Q: What are the two sequences?

A: The target is a kinesin light chain from leotiomyceta, possibly just one domain of it: MANLASTYRSQGQWEKAEQLLMQVMETSKIKLGEDHPGTLTIMANLAFTWKSSGQYAAALELLKVSLAKQKQVLGLDHPDVSSHLQTLQQWETEELGTNR

The starting binder is a nanobody: QVQLVESGGGLVQAGGTLKLSCAASGSISSLYPMAWYRQAPGKQRELVASITQRGRTNYADSVKGRFTISKDNAENTLYLRMNSLKPEDTAVYYCKAHRLSSGSVSPYWGQGTQVTVSS

Modelled complex:
Amino acid sequence: MANLASTYRSQGQWEKAEQLLMQVMETSKIKLGEDHPGTLTIMANLAFTWKSSGQYAAALELLKVSLAKQKQVLGLDHPDVSSHLQTLQQWETEELGTNR
Amino acid sequence: QVQLVESGGGLVQAGGTLKLSCAASGSISSLYPMAWYRQAPGKQRELVASITQRGRTNYADSVKGRFTISKDNAENTLYLRMNSLKPEDTAVYYCKAHRLSSGSVSPYWGQGTQVTVSS
Repeated sequence: MANLASTYRSQGQWEKAEQLLMQVMETSKIKLGEDHPGTLTIMANLAFTWKSSGQYAAALELLKVSLAKQKQVLGLDHPDVSSHLQTLQQWETEELGTNR
Repeated sequence: QVQLVESGGGLVQAGGTLKLSCAASGSISSLYPMAWYRQAPGKQRELVASITQRGRTNYADSVKGRFTISKDNAENTLYLRMNSLKPEDTAVYYCKAHRLSSGSVSPYWGQGTQVTVSS
């Protein structure tokens, strides 16, 4: 499921990637929990998909939520936390420059 | 079953204003963004505007400053106010929302409302 969504995203098939990730995320919330590392990874991937498809505000909101939980669950030194923090900073910089 | 019904389209002169509405009958989730898309003849469907759970908006560059998306959370109704319309805005406008039920999420599209802008 996650590999298929990543493939759709890399091919620019944003609607297919979005639909798959949303379904996987909702299933993961029920089976593993909202704070499970796997669920948080799916949330981040959905945020990336939204960013790429032009839903910038939704992407920012979701990545912020995922990152806040990832910090608590994985710790501040985890590579994914560092990577997503850098990504969030990049997106916020882009928003300020394009929000006219 | 969820149904999304768009209304408010029609024929308008360039420079004019229209307000589109999208009313949901049935249960839709407010946890996912709602959006307006449009499809002009011979073109791919494109995102026009979206609004998040928290009310933050996003617009395609071609409509920024002219269109305003909004929603009524209590009524699950999505709006698009279109000012300074141009012939290039001519398209069928679709609203998109999602339903969350028993851990399953499904996208829903309306049937569309035609907007025609004459020069």

Q: Where do they meet?

A: Mostly on the target's helices, where the greasy M22, M25 and W50 lie among the acidic E15, E18, E26, E61 and E95, and on a loop carrying G54 and Q55. All three binder CDRs contribute, along with framework residues R45 and L47. Numbering is sequential along each chain, not an antibody scheme. Every structure and binding change here is computed by a model, not measured.

Q: Is binding impaired by the binder mutations S50→I, N58→T, S104→N and V105→T?

A: Yes, it is predicted to suffer badly, and no reliable pose emerges. In CDR3, V105 rests against the target's M22, Q23 and E26, where a polar threonine may fit poorly. With four mutations together, the cause is uncertain.

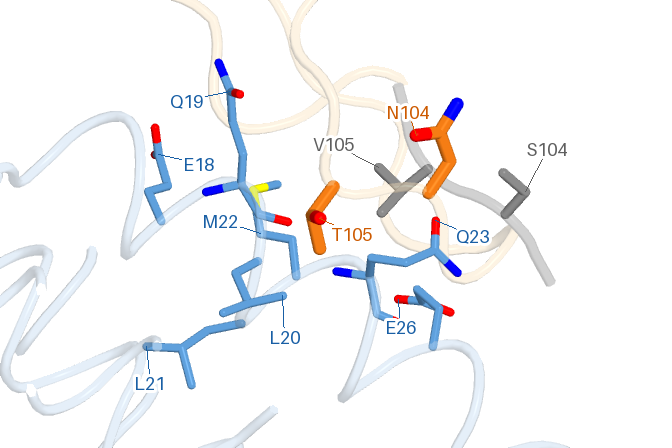
V105→T and S104→N overlaid on the earlier pose near target M22, Q23 and E26, with old side chains gray, new ones orange and target residues blue. Here and below, any dashes link polar atoms that lie close in one sampled model; some don't hold up in repeat predictions, and the text doesn't count them.

Q: What happens to affinity with Y32→F, T52→K, T57→S and N58→F?

A: Predicted affinity falls steeply, and the binder's placement becomes uncertain. The starting Y32, T52 and N58 hydrogen-bond to the target's E26, E61 and G54 backbone, respectively. Phenylalanine's ring cannot make such bonds, and lysine may be too long for threonine's place.

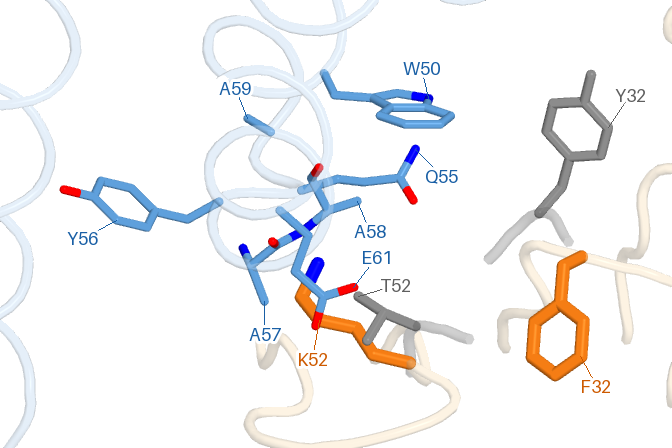
T52→K and Y32→F overlaid on the earlier pose near target W50, A57, A58 and E61.

Q: Are T52→E, R54→F, S102→G and S104→N likely to make the binder stickier?

A: No, likely far less sticky, with no dependable pose. T52 and R54 in CDR2 both touch the target's E61. Adding a negative charge there while removing a positive one plausibly causes repulsion.

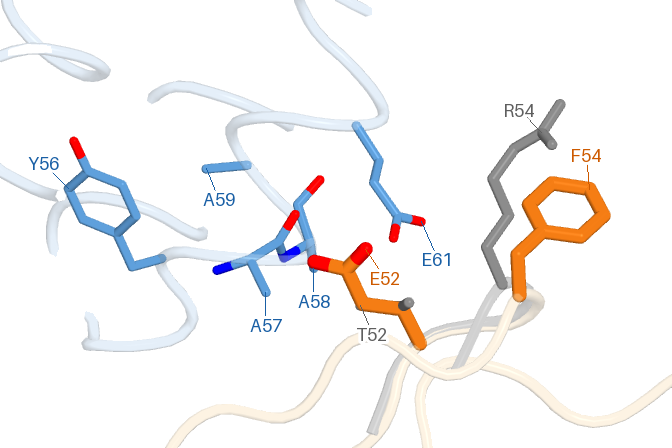
T52→E and R54→F overlaid on the earlier pose near target A57, A58 and E61.

Q: Are P33→I, N58→S, H98→F and P107→S worth making?

A: Probably not; binding is predicted to fall, and the pose is unresolved. P33 sits against the target's W50 and A58, H98 against M22, and P107 against Q19. Replacing two prolines may loosen the loops, and serine may not reach N58's backbone partner.

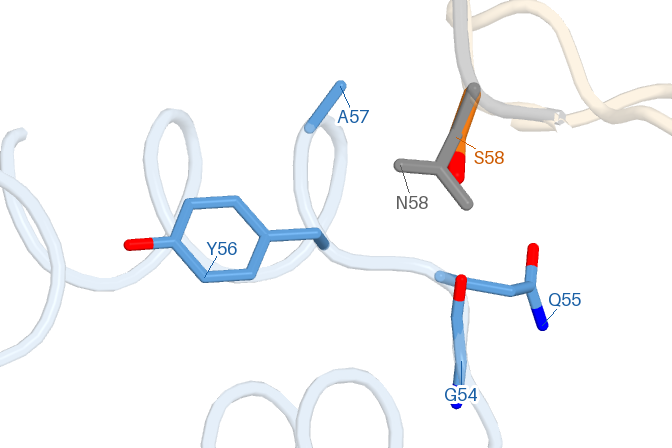
N58→S overlaid on the earlier pose beside target G54, Q55 and Y56.

Q: Does the binder bind better with T52→N, R54→N, R56→S and N58→Y?

A: No, much worse in the prediction, which yields no trustworthy pose. CDR2 gives up both arginines, including R56 and its salt bridge to the target's E95. That probably weakens its attraction to this acidic patch.

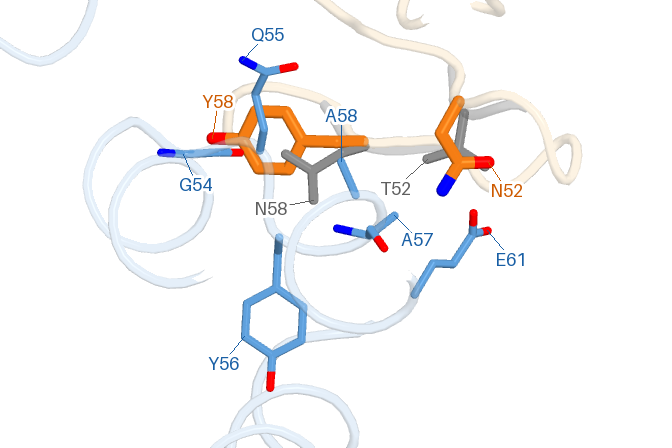
N58→Y and T52→N overlaid on the earlier pose near target G54, Y56 and E61.

Q: Is binding impaired by Y32→F alone?

A: Yes, severely, by prediction, and the model cannot place the binder with confidence. Y32 in CDR1 lies against the target's M22, M25, E26 and W50 and hydrogen-bonds to E26. Only the hydroxyl is removed, so this particular pose seems to depend on that bond.

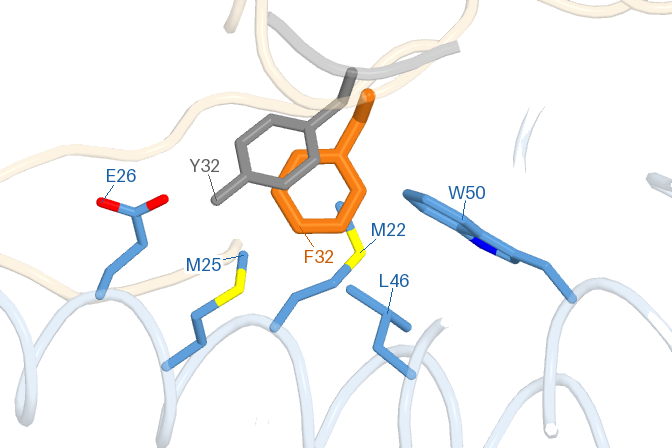
Y32→F overlaid on the earlier pose among target M22, M25, E26 and W50.

Q: What happens to affinity with Y32→W, T52→S, H98→L and L100→V?

A: Computed affinity drops sharply, leaving no clear pose. Position 32 gains bulk, while smaller side chains replace those touching the target's A57 and A58 (T52), M22 (H98) and E26 (L100). The contacts cannot single out a cause.

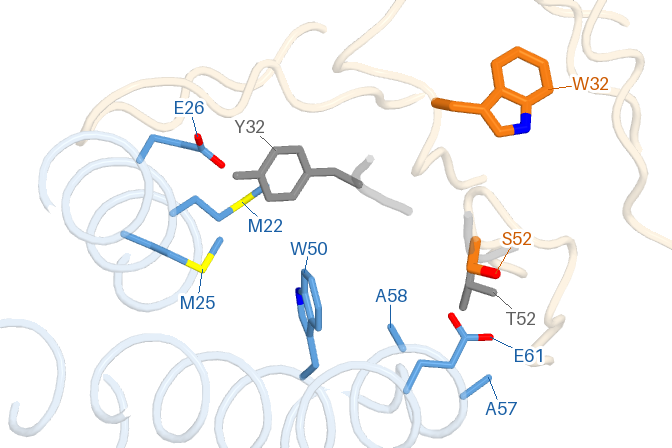
T52→S and Y32→W overlaid on the earlier pose near target E26, W50 and E61.

Q: Are P33→I, N58→S, S101→R and P107→D likely to make it stickier?

A: No, likely less sticky, and the pose is in doubt. S101 has no steady contact to lose. The first two mutations recur from an earlier setback, and aspartate beside the target's Q19 brings negative charge toward an acidic helix. Any of these could contribute.

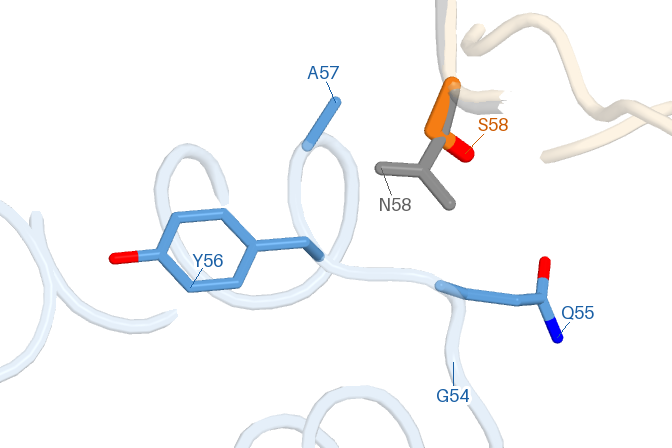
N58→S overlaid on the earlier pose near target G54, Y56 and A57.

Q: How about Y32→K, N58→Q, L100→N and S104→Q?

A: Probably not worthwhile; a large loss of binding is predicted, without a credible pose. Lysine removes the ring lying on the target's methionines and W50, and glutamine's extra length may misplace the bond from position 58 to the target's G54 backbone.

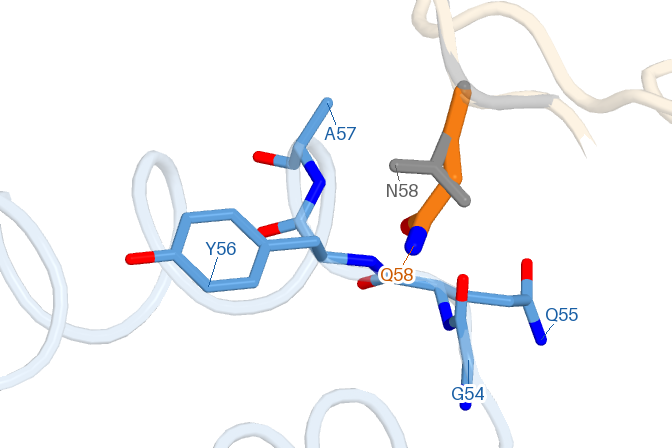
N58→Q overlaid on the earlier pose beside target G54, Q55 and Y56.

Q: Does it bind better with H98→Y alone?

A: No, predicted binding is worse, and no convincing pose forms. H98 leans on the target's M22, and the larger ring may lack room in this arrangement. The starting sequence remains the working design.

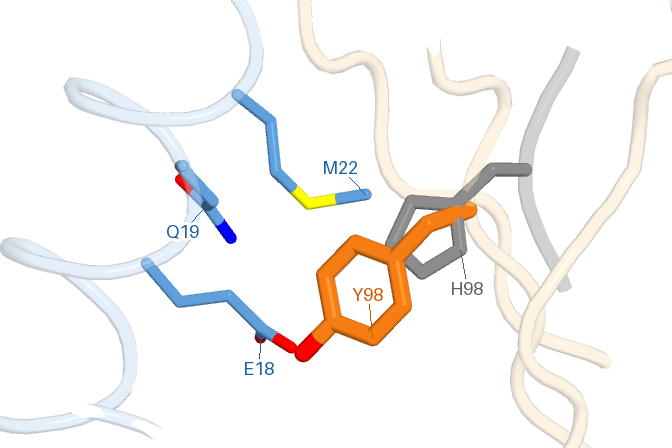
H98→Y overlaid on the earlier pose near target E18, Q19 and M22.

Q: Is binding impaired by Y32→W alone?

A: Not at all; predicted binding is enhanced, and this becomes the working design. The pose shifts, with W32 lying against the target's E61 and L62, away from the old E26 site. H98 leaves M22 to touch W50 and hydrogen-bond to E18, and the binder's S50 settles against Q55. R54 loses its packing on E61, and L100 its packing on E26. The larger ring apparently favors a different seat that more than repays those losses.

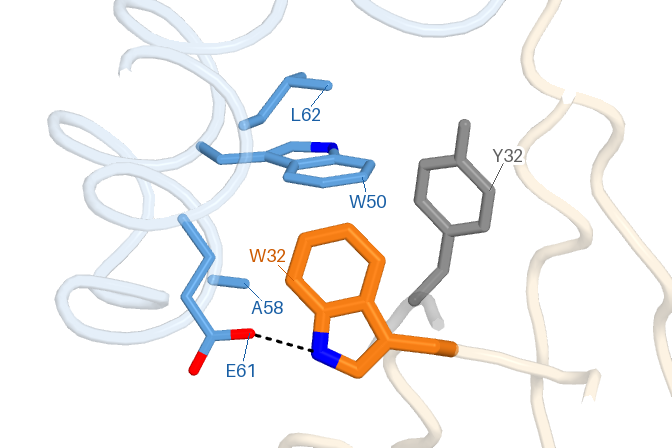
Y32→W with the old binder overlaid on the new pose, near target W50, A58, E61 and L62.

Q: What happens to affinity when W32→L, T52→L, N58→H and S101→N are added?

A: Modelled affinity plunges, and the pose becomes unreliable. Leucine removes the aromatic face on the target's E61 and L62. Bulkier residues may also crowd T52's spot against target A57 and A58, or disturb N58's bonds, now to the backbone of target Y56 and A57.

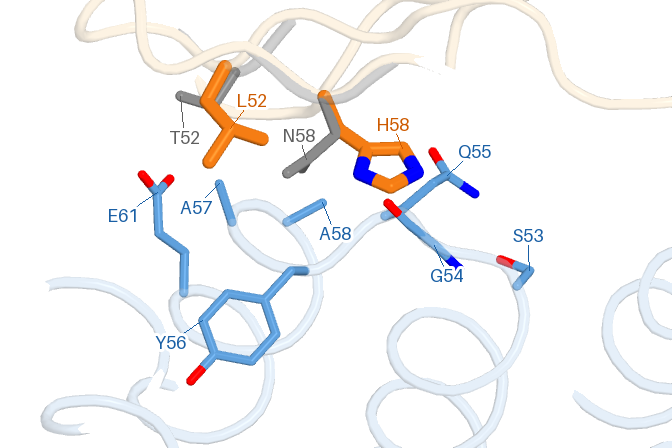
N58→H and T52→L overlaid on the earlier pose near target Y56, A57 and A58.

Q: Are R56→E, N58→R, S101→Y and V105→F likely to make it stickier?

A: No, likely much less sticky, with no settled pose. R56→E puts a like charge in place of the salt bridge to the target's E95. V105 now nestles among target M22, M25, L46 and W50, where phenylalanine may be too large.

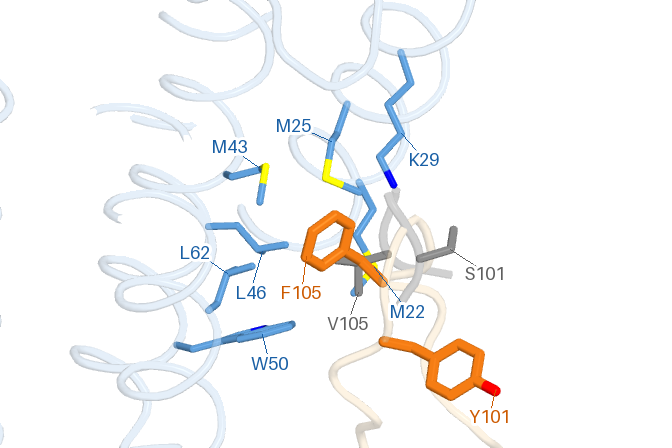
V105→F and S101→Y near target M22, M25, K29, L46 and W50.

Q: Are W32→F, N58→D, H98→Y and P107→A worth making?

A: Probably, yes. A gain in binding is predicted, and all four enter the working design. Y98 keeps histidine's contacts with the target's E18 and W50, packs against E18 and adds a hydrogen bond to Q55. D58, close to asparagine in shape, preserves the bonds to the target's Y56 and A57 backbone. F32 stays on E61, and A107 on M22, though some packing on target L62, Q55 and A57 goes.

No mutation can take sole credit. F32 and Y98 each hurt the starting design's prediction, so the shifted pose or their companions probably make the difference.

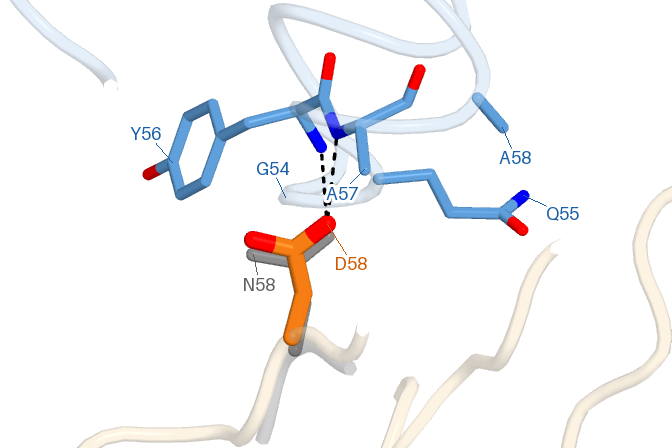
N58→D beside target Q55, Y56 and A57.

Q: Does it bind better with T52→V, D58→H, K96→G and G103→L?

A: No, far worse as modelled, and its position is uncertain. Valine cannot make T52's hydrogen bond to the target's E61, glycine erases K96's salt bridge to E18, and histidine may disrupt D58's backbone bonds. Leucine could also crowd the spot where G103 skims target M25, K29 and M43.

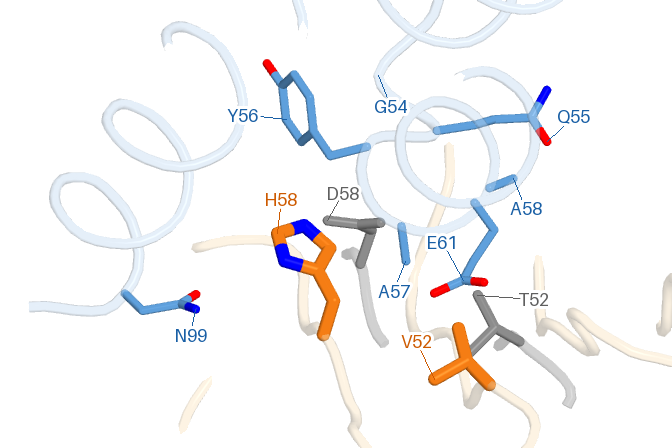
D58→H and T52→V near target Y56, A57, A58 and E61.

Q: Is binding impaired by P33→A, S101→R, S104→T and S106→T?

A: Not at all; a large gain is predicted, making this the working design. T104 trades serine's hydrogen bond to the target's E26 for packing against M25, E26 and K29, and Y98 now reaches M22. A33 gives up proline's packing on target W50 and A58, and S102 its packing on E34. R101 and T106 only brush the target. Threonine's extra methyl at 104 may help, but the contacts do not fully explain so large a gain.

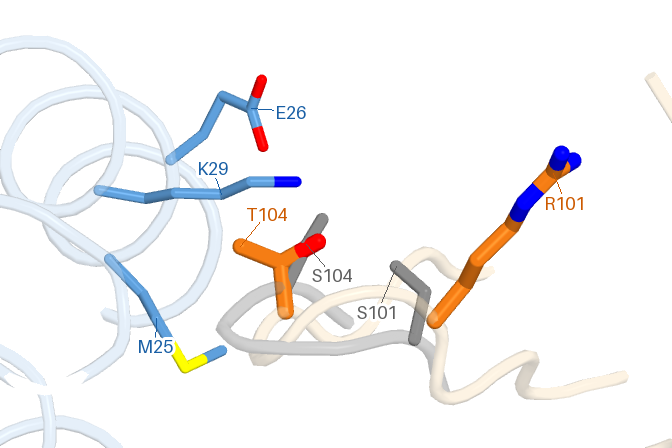
S104→T and S101→R beside target M25, E26 and K29.

Q: What happens to affinity with R54→H, K96→Y, Y98→E and V105→L?

A: Expected affinity falls heavily, and no firm pose remains. The salt bridges from R54 to the target's E61 and from K96 to E18 lose their positive partners. Glutamate at 98 also swaps a well-packed ring for a charge likely to repel E18.

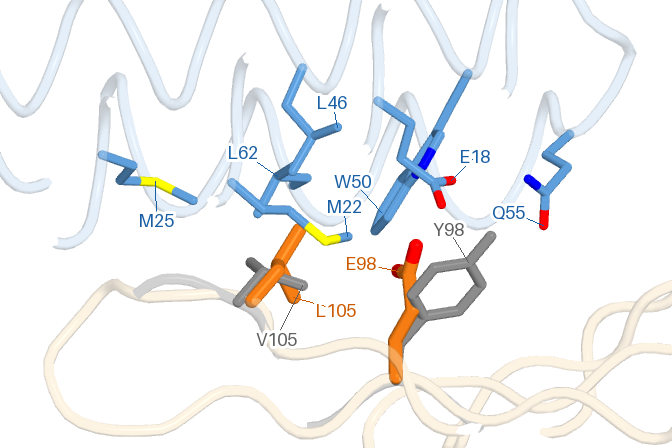
Y98→E and V105→L overlaid on the earlier pose near target E18, M22, L46 and W50.

Q: Is T106→I likely to make it stickier?

A: No, likely about the same, so the working design keeps threonine. T106 just grazes the target's M22, and isoleucine makes no steady contact. S102 regains target E34 while T104 loses M25. Position 106 seems to matter little to the interface.

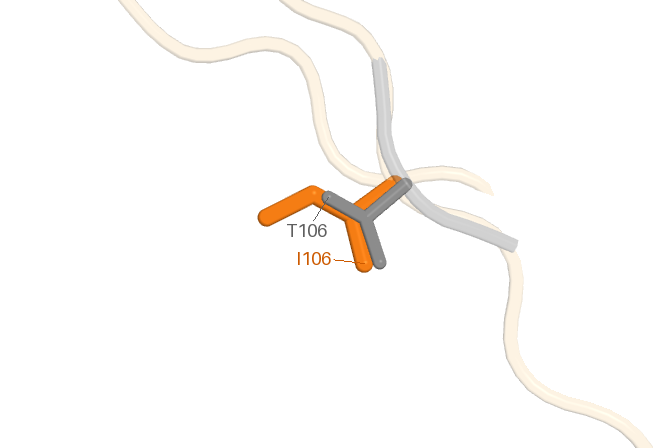
T106→I, with no target residue close enough to be drawn.

Q: Are F32→Y, S102→D, T106→I and A107→N worth making?

A: Probably not; binding is predicted to fall a long way, despite new polar contacts. Y32 hydrogen-bonds to the backbone of target A58 and L62, N107 bonds to E18, and D102 forms a salt bridge with K29. But D102 also sits near the target's negative E34, Y32 leaves E61, and L100 loses V65. Repulsion and the cost of burying polar groups may outweigh the new bonds.

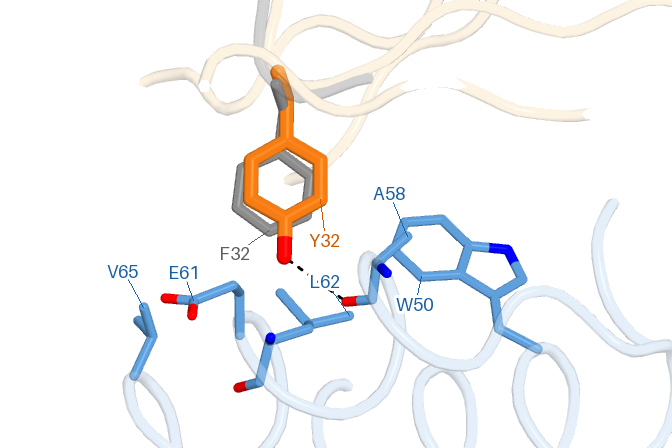
F32→Y among target W50, A58, E61, L62 and V65.

Q: Which design comes out best overall?

A: The working design, carrying Y32→F, P33→A, N58→D, H98→Y, S101→R, S104→T, S106→T and P107→A. It has a confidently modelled interface and is predicted to bind far better than the start: QVQLVESGGGLVQAGGTLKLSCAASGSISSLFAMAWYRQAPGKQRELVASITQRGRTDYADSVKGRFTISKDNAENTLYLRMNSLKPEDTAVYYCKAYRLRSGTVTAYWGQGTQVTVSS

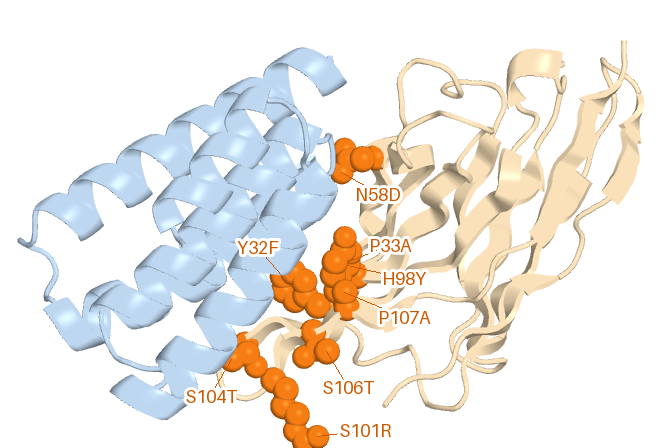
The whole final complex, with the target pale blue, the binder pale orange and side chains that differ from the start as orange spheres.

Q: What does this target want from a binder?

A: The predictions favor a nonpolar center ringed by complementary charges. In the shifted pose, that means phenylalanine or tryptophan at 32 against the target's E61 and L62, and valine at 105 among M22, M25, L46 and W50. Tyrosine at 98 covers target M22 and W50 while bonding to E18 and Q55. Around them, the binder's R45, R54, R56 and K96 pair with the target's E15, E61, E95 and E18. Compact side chains suit the other close contacts: threonine at 52 and 104, and aspartate or asparagine at 58 for the target's Y56 and A57 backbone.

The predictions disfavor stripping those positive charges, putting acids beside the target's glutamates, or enlarging 52, 58 and 105, though that evidence comes from combined mutations. They also suggest judging each side chain in its current pose, since extra hydrogen bonds alone do not ensure better predicted binding.